The starting design was a 125-residue nanobody modelled against a glycosyltransferase family A protein. All structures described here were predicted, and every change in binding was judged from a model's assessment of the interface, not from an experiment.

Target sequence: MKTTVIVPVYNRPDALRLAVRSLLERADQADLDILIVDDGSTDQTPSVAAHLAQSTTNVRVVPRENGGVAAARNTGLLNLLADTQIVTFLDSDDIIAANRFAPDLAVLCDNPDIEITYGDMVGTDQIDPETLCPAEGAIARRMTSIHLSCALMRRSLVDRIGLFDTDLRQAEDTDYLLRIFESGTKFAQTDTICHYYLRHPGNMTKKLDEAKKSFALALMKSIQRRKADPSRKLNKPSFNIDFPAELL

Starting nanobody: QVQLVESGGGSVQAGGSLRLSCAASGSTELIVIFGWFRQAPGKEREGVAALIAVDGPAYYADSVKGRFTVSLDNAKNTVYLQMNSLKPEDTALYYCAAILFGSFSPSSFGSLLYWGQGTQVTVSA

Predicted complex (target, then binder):
Amino acid sequence: MKTTVIVPVYNRPDALRLAVRSLLERADQADLDILIVDDGSTDQTPSVAAHLAQSTTNVRVVPRENGGVAAARNTGLLNLLADTQIVTFLDSDDIIAANRFAPDLAVLCDNPDIEITYGDMVGTDQIDPETLCPAEGAIARRMTSIHLSCALMRRSLVDRIGLFDTDLRQAEDTDYLLRIFESGTKFAQTDTICHYYLRHPGNMTKKLDEAKKSFALALMKSIQRRKADPSRKLNKPSFNIDFPAELL
Amino acid sequence: QVQLVESGGGSVQAGGSLRLSCAASGSTELIVIFGWFRQAPGKEREGVAALIAVDGPAYYADSVKGRFTVSLDNAKNTVYLQMNSLKPEDTALYYCAAILFGSFSPSSFGSLLYWGQGTQVTVSA
């Protein structure tokens, strides 16, 4: 099954190298199409992306004018190969885990009615750049959380759901996954560890408030859609967002 | 993790007013939505009001619009439900709920939805 991995990137040349390396080393015989979407980078990122594409036959780059991660992901969705059957995402600062692809692709292969698989991630405070795993002694916590890299999606599902909302500066992934799971989507929750998420500490208070508000607005948009159309029922994996279906 | 403690319930005659309080403690900086819910005897729990905690709008069920007002005192981490023009059909056990930010929080290893124990409101004809 041809699987396109959309990798949006903006000004992250070193992280991009590690993210793409993890995909290449951990493909698990999967037929990967690695699509780097360069969101108008101003540093060495375009040169790194071009080098990766030249040195590896299944890596390609689509540049665009800077517009944010939702717009970059939409460029990826609009540039799938004609034979792309499965779609997923990897942020340029995340690392794909070993054995990410084979188990979940097998679920989709064996179950034609399943439209999306959803697995776990591991949050950590340090990645060892040589092993591409959480560093020895690092915090490493497995969780079922809302994150696009936890999903393998059939092309037909992505075509049905459509594009990311570019008005959301953050929580665009939350909005997208909510639209998926309120639309009668058939899913399989797996026990696969999909990726390692590097926790970013520091002075992010103002950006945290924007993230919180965007997340809340994504939740309220879902609630209002379900109120307006009672046939929409939220039926999702046990990721750690539970909403009352009847809120308002 | 957060803890929610409701207070201010009681008995009142139709047309009266009550103000419910919900004091939040714990990881309150992660709260993104406060909600008020109610469950009348023999009925399903229903949403009454919601407030986006970061400078956000409030949302109301149609049955309470114009009569109920939700507000937040950030300094006290306390959300309020002002209930005016109460009707016998407003009689219910009222619950406070909080939804936490989940995308980047280590404390989100469990549920993001937290409930209070409830406070009874009884409206006599």

Residues are numbered sequentially along each chain, not by an antibody scheme. CDR1 and CDR2 lay along a target helix running from L208 to Q224, with nanobody I33 and I52 against its hydrophobic A216 and M220. Framework residue F37 covered target P244 and L247. CDR3 touched the same helix through F101 and reached across to target R141, M143, Y197 and the loop around N240.

The first variant combined V32I in CDR1 with F104D and S105G in CDR3. V32 had rested against target K212, F215 and A216, F104 had touched Y197, and S105 had no stable partner. Predicted affinity was higher, and this became the best design so far. I32 kept the valine's contacts, G105 remained free, and D104 formed a salt bridge with target R141. Nanobody S111 also gained hydrogen bonds to the backbone of target N240 and D242. These polar pairings may explain the gain, although no substitution was tested alone.

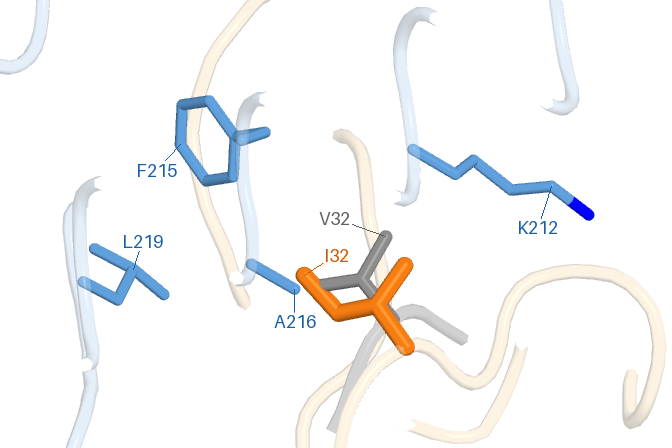
V32I beside target K212, F215, A216 and L219, with the old side chain gray, the new one orange and target residues blue. The close-ups each come from a single predicted structure, whose polar contacts are dashed; the text goes by what most predictions agree on, which may be fewer bonds.

V54Y and G110I were tried next. V54 in CDR2 had lain against target K212 and K213, while G110 in CDR3 only grazed F215, N240 and I241. Predicted affinity was essentially unchanged, and neither was kept. Y54 added a hydrogen bond to K212 and I110 met N240, but nanobody D55 lost its backbone hydrogen bond to K213, so gains and losses may have cancelled.

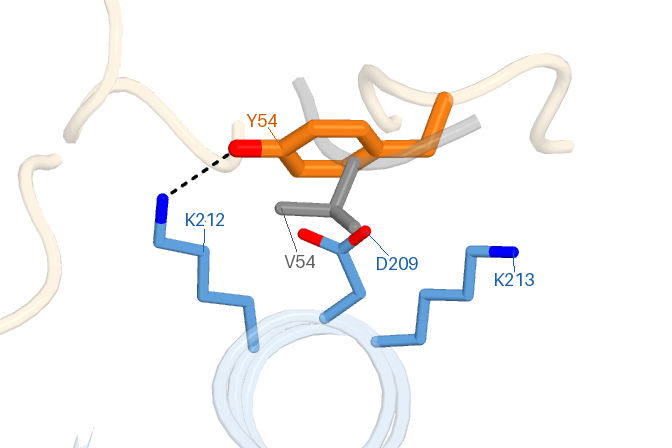
V54Y with target D209, K212 and K213.

Y59M replaced a CDR2 tyrosine that contacted target M220, Q224 and L248. The substitution lowered predicted affinity and was dropped. Methionine reached the same residues, so the contacts explain little. A rigid ring may cover this patch better than a flexible chain, and nanobody K65 also came close to the like-charged target K227.

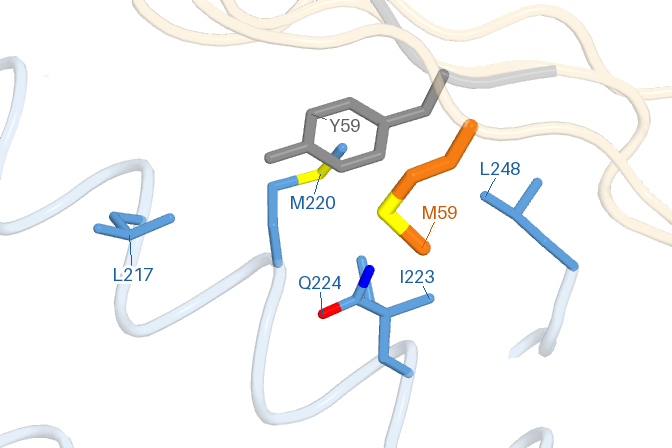
Y59M with target M220, Q224 and L248.

A50F enlarged a CDR2 residue that touched target L247. Predicted affinity was far lower than for the best design so far, and alanine stayed. F50 met target M220 instead, and nanobody F37 lost contact with P244. The ring probably needed more room than this site offered.

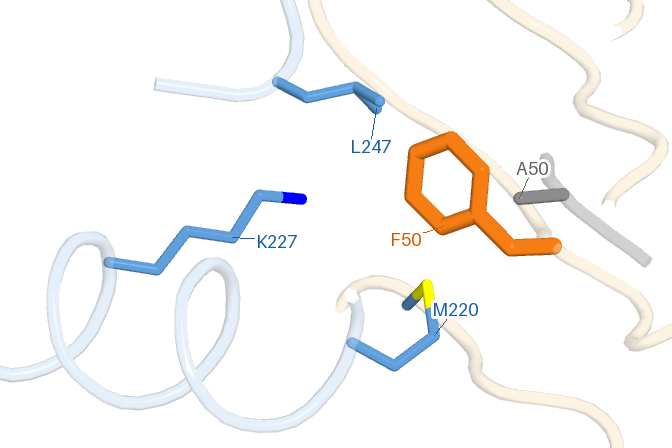
A50F with target M220, K227 and L247.

S108G and L112F changed CDR3 residues that made only glancing contact with target M143 and D242, respectively. The pair raised predicted affinity and was carried forward. G108 brushed target M143 and S145, F112 settled against N240, and nanobody S111 gained contact with F215. A flexible glycine and a broader side chain could have helped seat the loop, but their contributions were not separated.

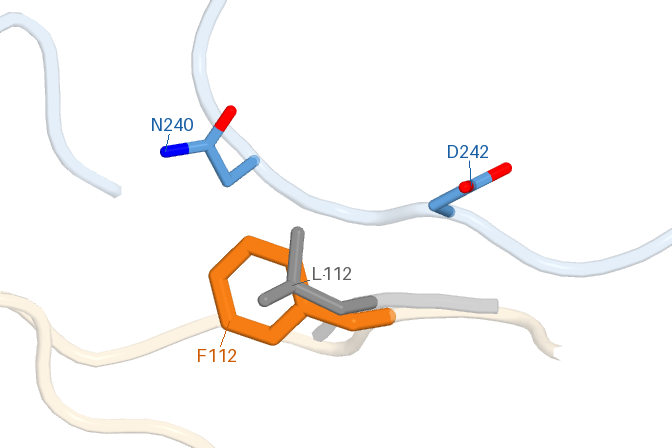
L112F with target N240 and D242.

I52Y was paired with F101R. Both original residues lay on the target helix, I52 against A216, L217 and M220, and F101 against L208, K212 and F215. Predicted affinity fell far below that of the best design so far, and the variant was discarded. The model could not place the nanobody reliably, so no new contacts could be read. Extra bulk at 52 or a positive charge near target K212 could each have disturbed the fit.

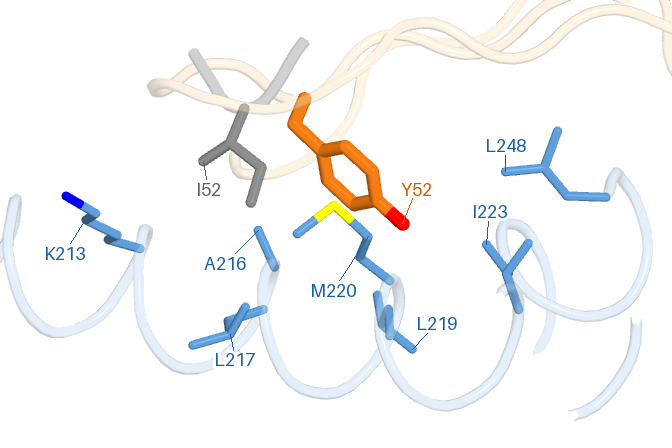
I52Y with target A216, L217 and M220.

G110S added a small polar side chain where glycine had skimmed target F215, N240 and I241. With this single substitution predicted affinity was higher, giving a new best design so far. S110 rested against N240. Further along the loop, nanobody D104 regained its salt bridge to target R141, touched M143 and made a backbone hydrogen bond to Y197. Serine may therefore have steadied CDR3 as a whole.

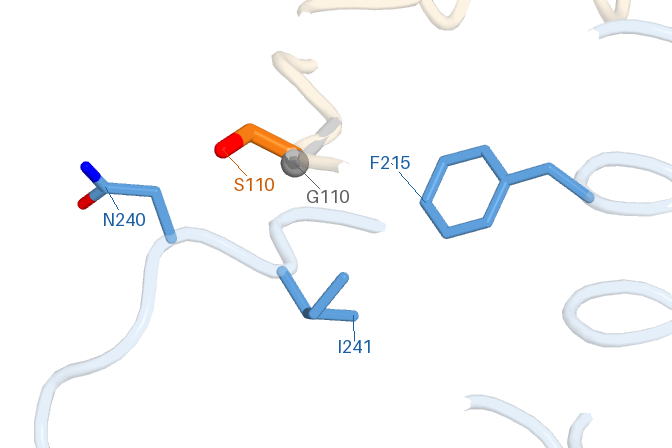
G110S with target F215, N240 and I241.

Another variant carried S107D, S110T and L113A, all in CDR3. S107 had hydrogen-bonded to target H147, and S110 had touched N240. L113 had lain against D242, F243 and P244, with a backbone hydrogen bond to D242. The result was a much lower predicted affinity, and none was retained. The nanobody shifted, leaving D107 and A113 without stable partners, T110 against target L234 and K236, and F37 away from P244 and L247. Shortening the leucine may have removed an anchor, though either accompanying substitution could also have been responsible.

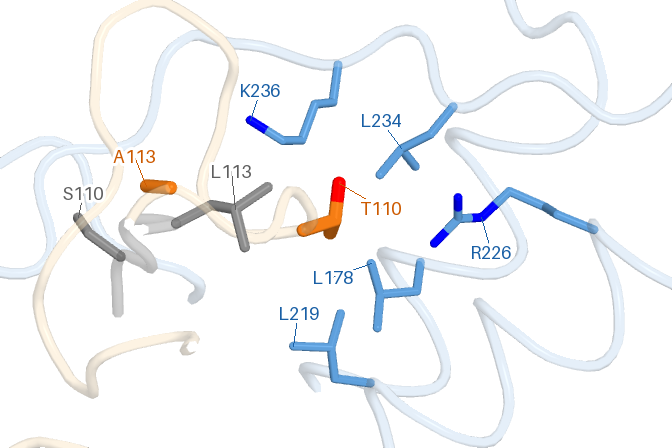
S110T and L113A, with the earlier nanobody laid onto the new pose, near target L219, R226, L234 and K236.

I99F and S110L enlarged CDR3 residues that contacted target F243 and N240, respectively. Predicted affinity dropped steeply, so the best design so far stood. F99 reached target F215, L219, D242 and P244, whereas L110 hardly met N240. Nanobody F37 lost P244, and D104 lost M143 and its bond to Y197. The added bulk seems to have won local contacts at the expense of others.

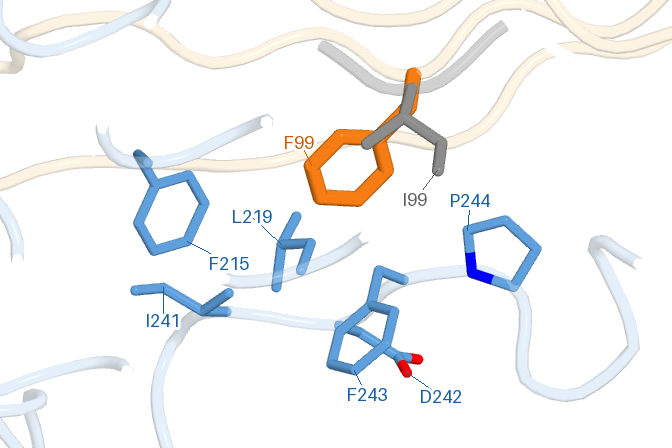
I99F with target F215, L219, D242, F243 and P244.

S111F was combined with L113S. S111 had touched target F215 and hydrogen-bonded to the backbone of N240 and D242, beside the L113 contacts with D242, F243 and P244. This variant also had far lower predicted affinity and was set aside. The pose moved, neither new residue held a contact, and the salt bridge from nanobody D104 to target R141 disappeared. A ring at 111 may have blocked the close approach of the backbones, while serine at 113 offered little hydrophobic surface.

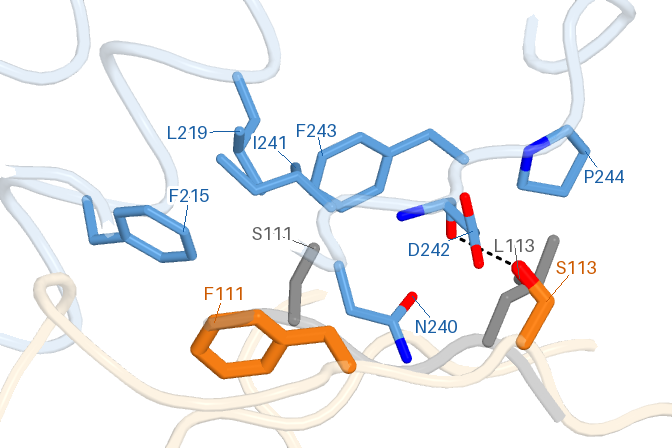
S111F and L113S with target F215 and the N240 to P244 loop.

I52V and S110Y altered the isoleucine against target A216, L217 and M220 and the serine against N240. A large fall in predicted affinity followed, and both were left behind. V52 reached only A216, and nanobody V54 lost target D209, K212 and K213. Y110 touched S145 and N240. The shorter valine plausibly loosened CDR2 from the helix, but the tyrosine could have contributed.

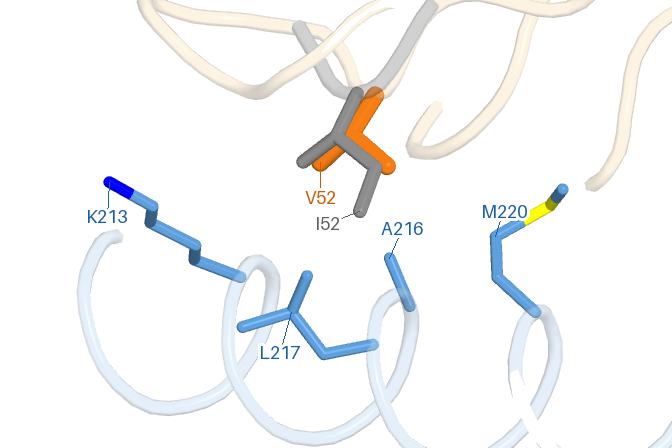
I52V with target K213, A216, L217 and M220.

G108Y replaced a glycine whose backbone by this stage hydrogen-bonded to target S145 and I146. Predicted affinity was lower, and glycine was retained. Y108 hydrogen-bonded to target D94 and H147 and lay against M121 and Y197. However, the backbone bonds at 108 were gone, as was the bond from nanobody S107 to H147. The new side-chain contacts apparently did not make up for them.

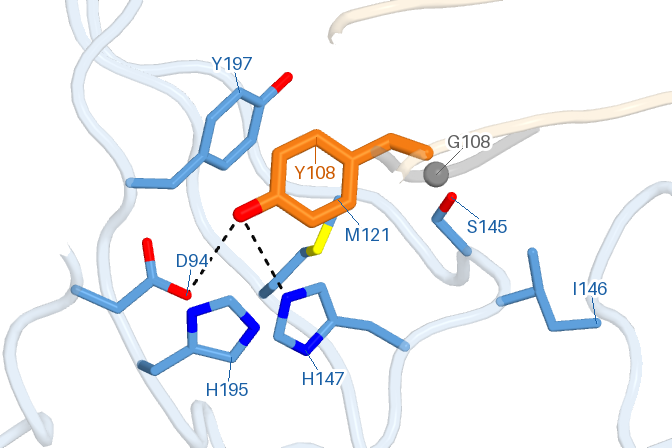
G108Y with target D94, M121, S145, I146, H147 and Y197.

E29D and L113I were both conservative substitutions. E29 in CDR1 had made a backbone hydrogen bond to target K212, and L113 had contacted D242, F243 and P244. Predicted affinity stayed about level, and the pair was not adopted. D29 kept the bond, as expected for a main-chain interaction. I113 still touched D242 and P244, though it lost F243 and the hydrogen bond, and nanobody D62 gained a salt bridge to target K227. A similarly sized hydrophobic residue thus appeared tolerable at 113.

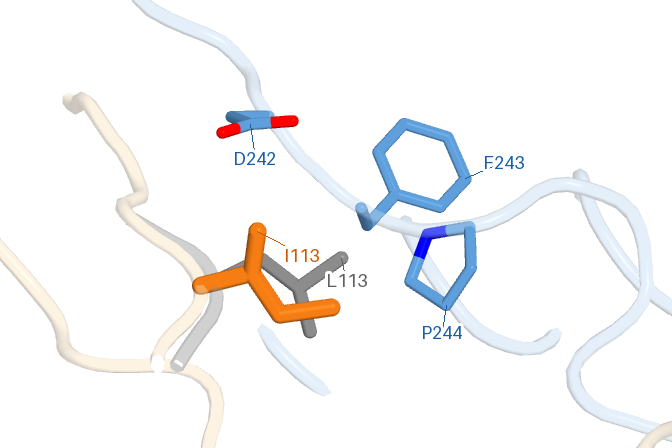
L113I with target D242, F243 and P244.

F109I removed a CDR3 ring that sat against target A171, A211 and F215. The model gave this variant lower predicted affinity, and it was not kept. I109 retained F215 and made a backbone hydrogen bond to S145, but missed both alanines. Nanobody D104 also lost M143 and its bond to Y197. Isoleucine probably filled the hydrophobic recess less completely.

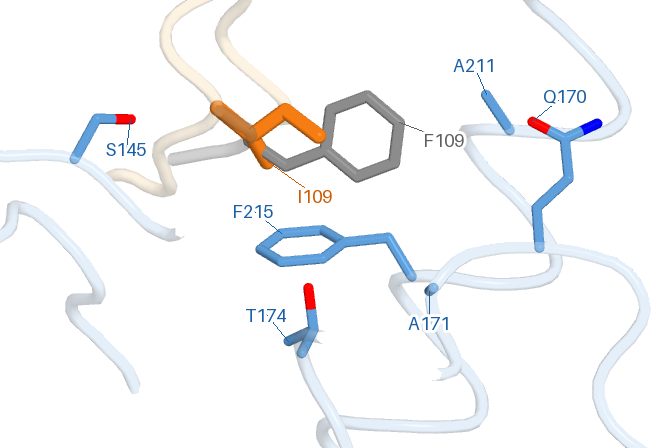
F109I with target S145, A171, A211 and F215.

The best design overall was the one reached with G110S. It carried V32I, F104D, S105G, S108G, G110S and L112F, and had a confidently modelled interface and far higher predicted affinity than the start.

Final nanobody: QVQLVESGGGSVQAGGSLRLSCAASGSTELIIIFGWFRQAPGKEREGVAALIAVDGPAYYADSVKGRFTVSLDNAKNTVYLQMNSLKPEDTALYYCAAILFGSDGPSGFSSFLYWGQGTQVTVSA

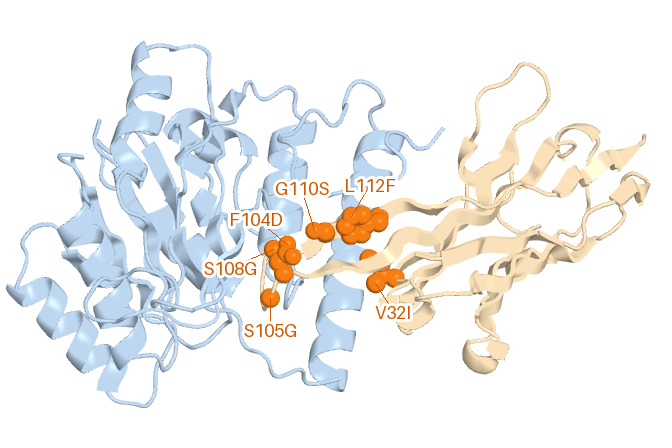
The final complex, with the target pale blue, the nanobody pale orange and side chains that differ from the start as orange spheres.

For this target, the predictions favored hydrophobic cover of the helix around F215, A216 and M220, supplied by nanobody I32, I33, I52 and F101. Aromatic residues did better than the replacements tried at 59 and 109, and alanine did better than phenylalanine at 50. In CDR3, the favored arrangement placed an aspartate at 104 near target R141, glycine at 108 against the S145 and I146 backbone, and serines at 110 and 111 along the N240 to D242 loop. F112 lay against N240, and a leucine-sized residue at 113 covered P244. The predictions argued against bulky rings at 50 and 108 and, less certainly because the substitutions came in combination, against resizing 52, charging 101, enlarging 99 or 111, or shrinking 113. Added side-chain contacts brought no predicted gain when they came at the cost of existing backbone hydrogen bonds or the contact between nanobody F37 and target P244.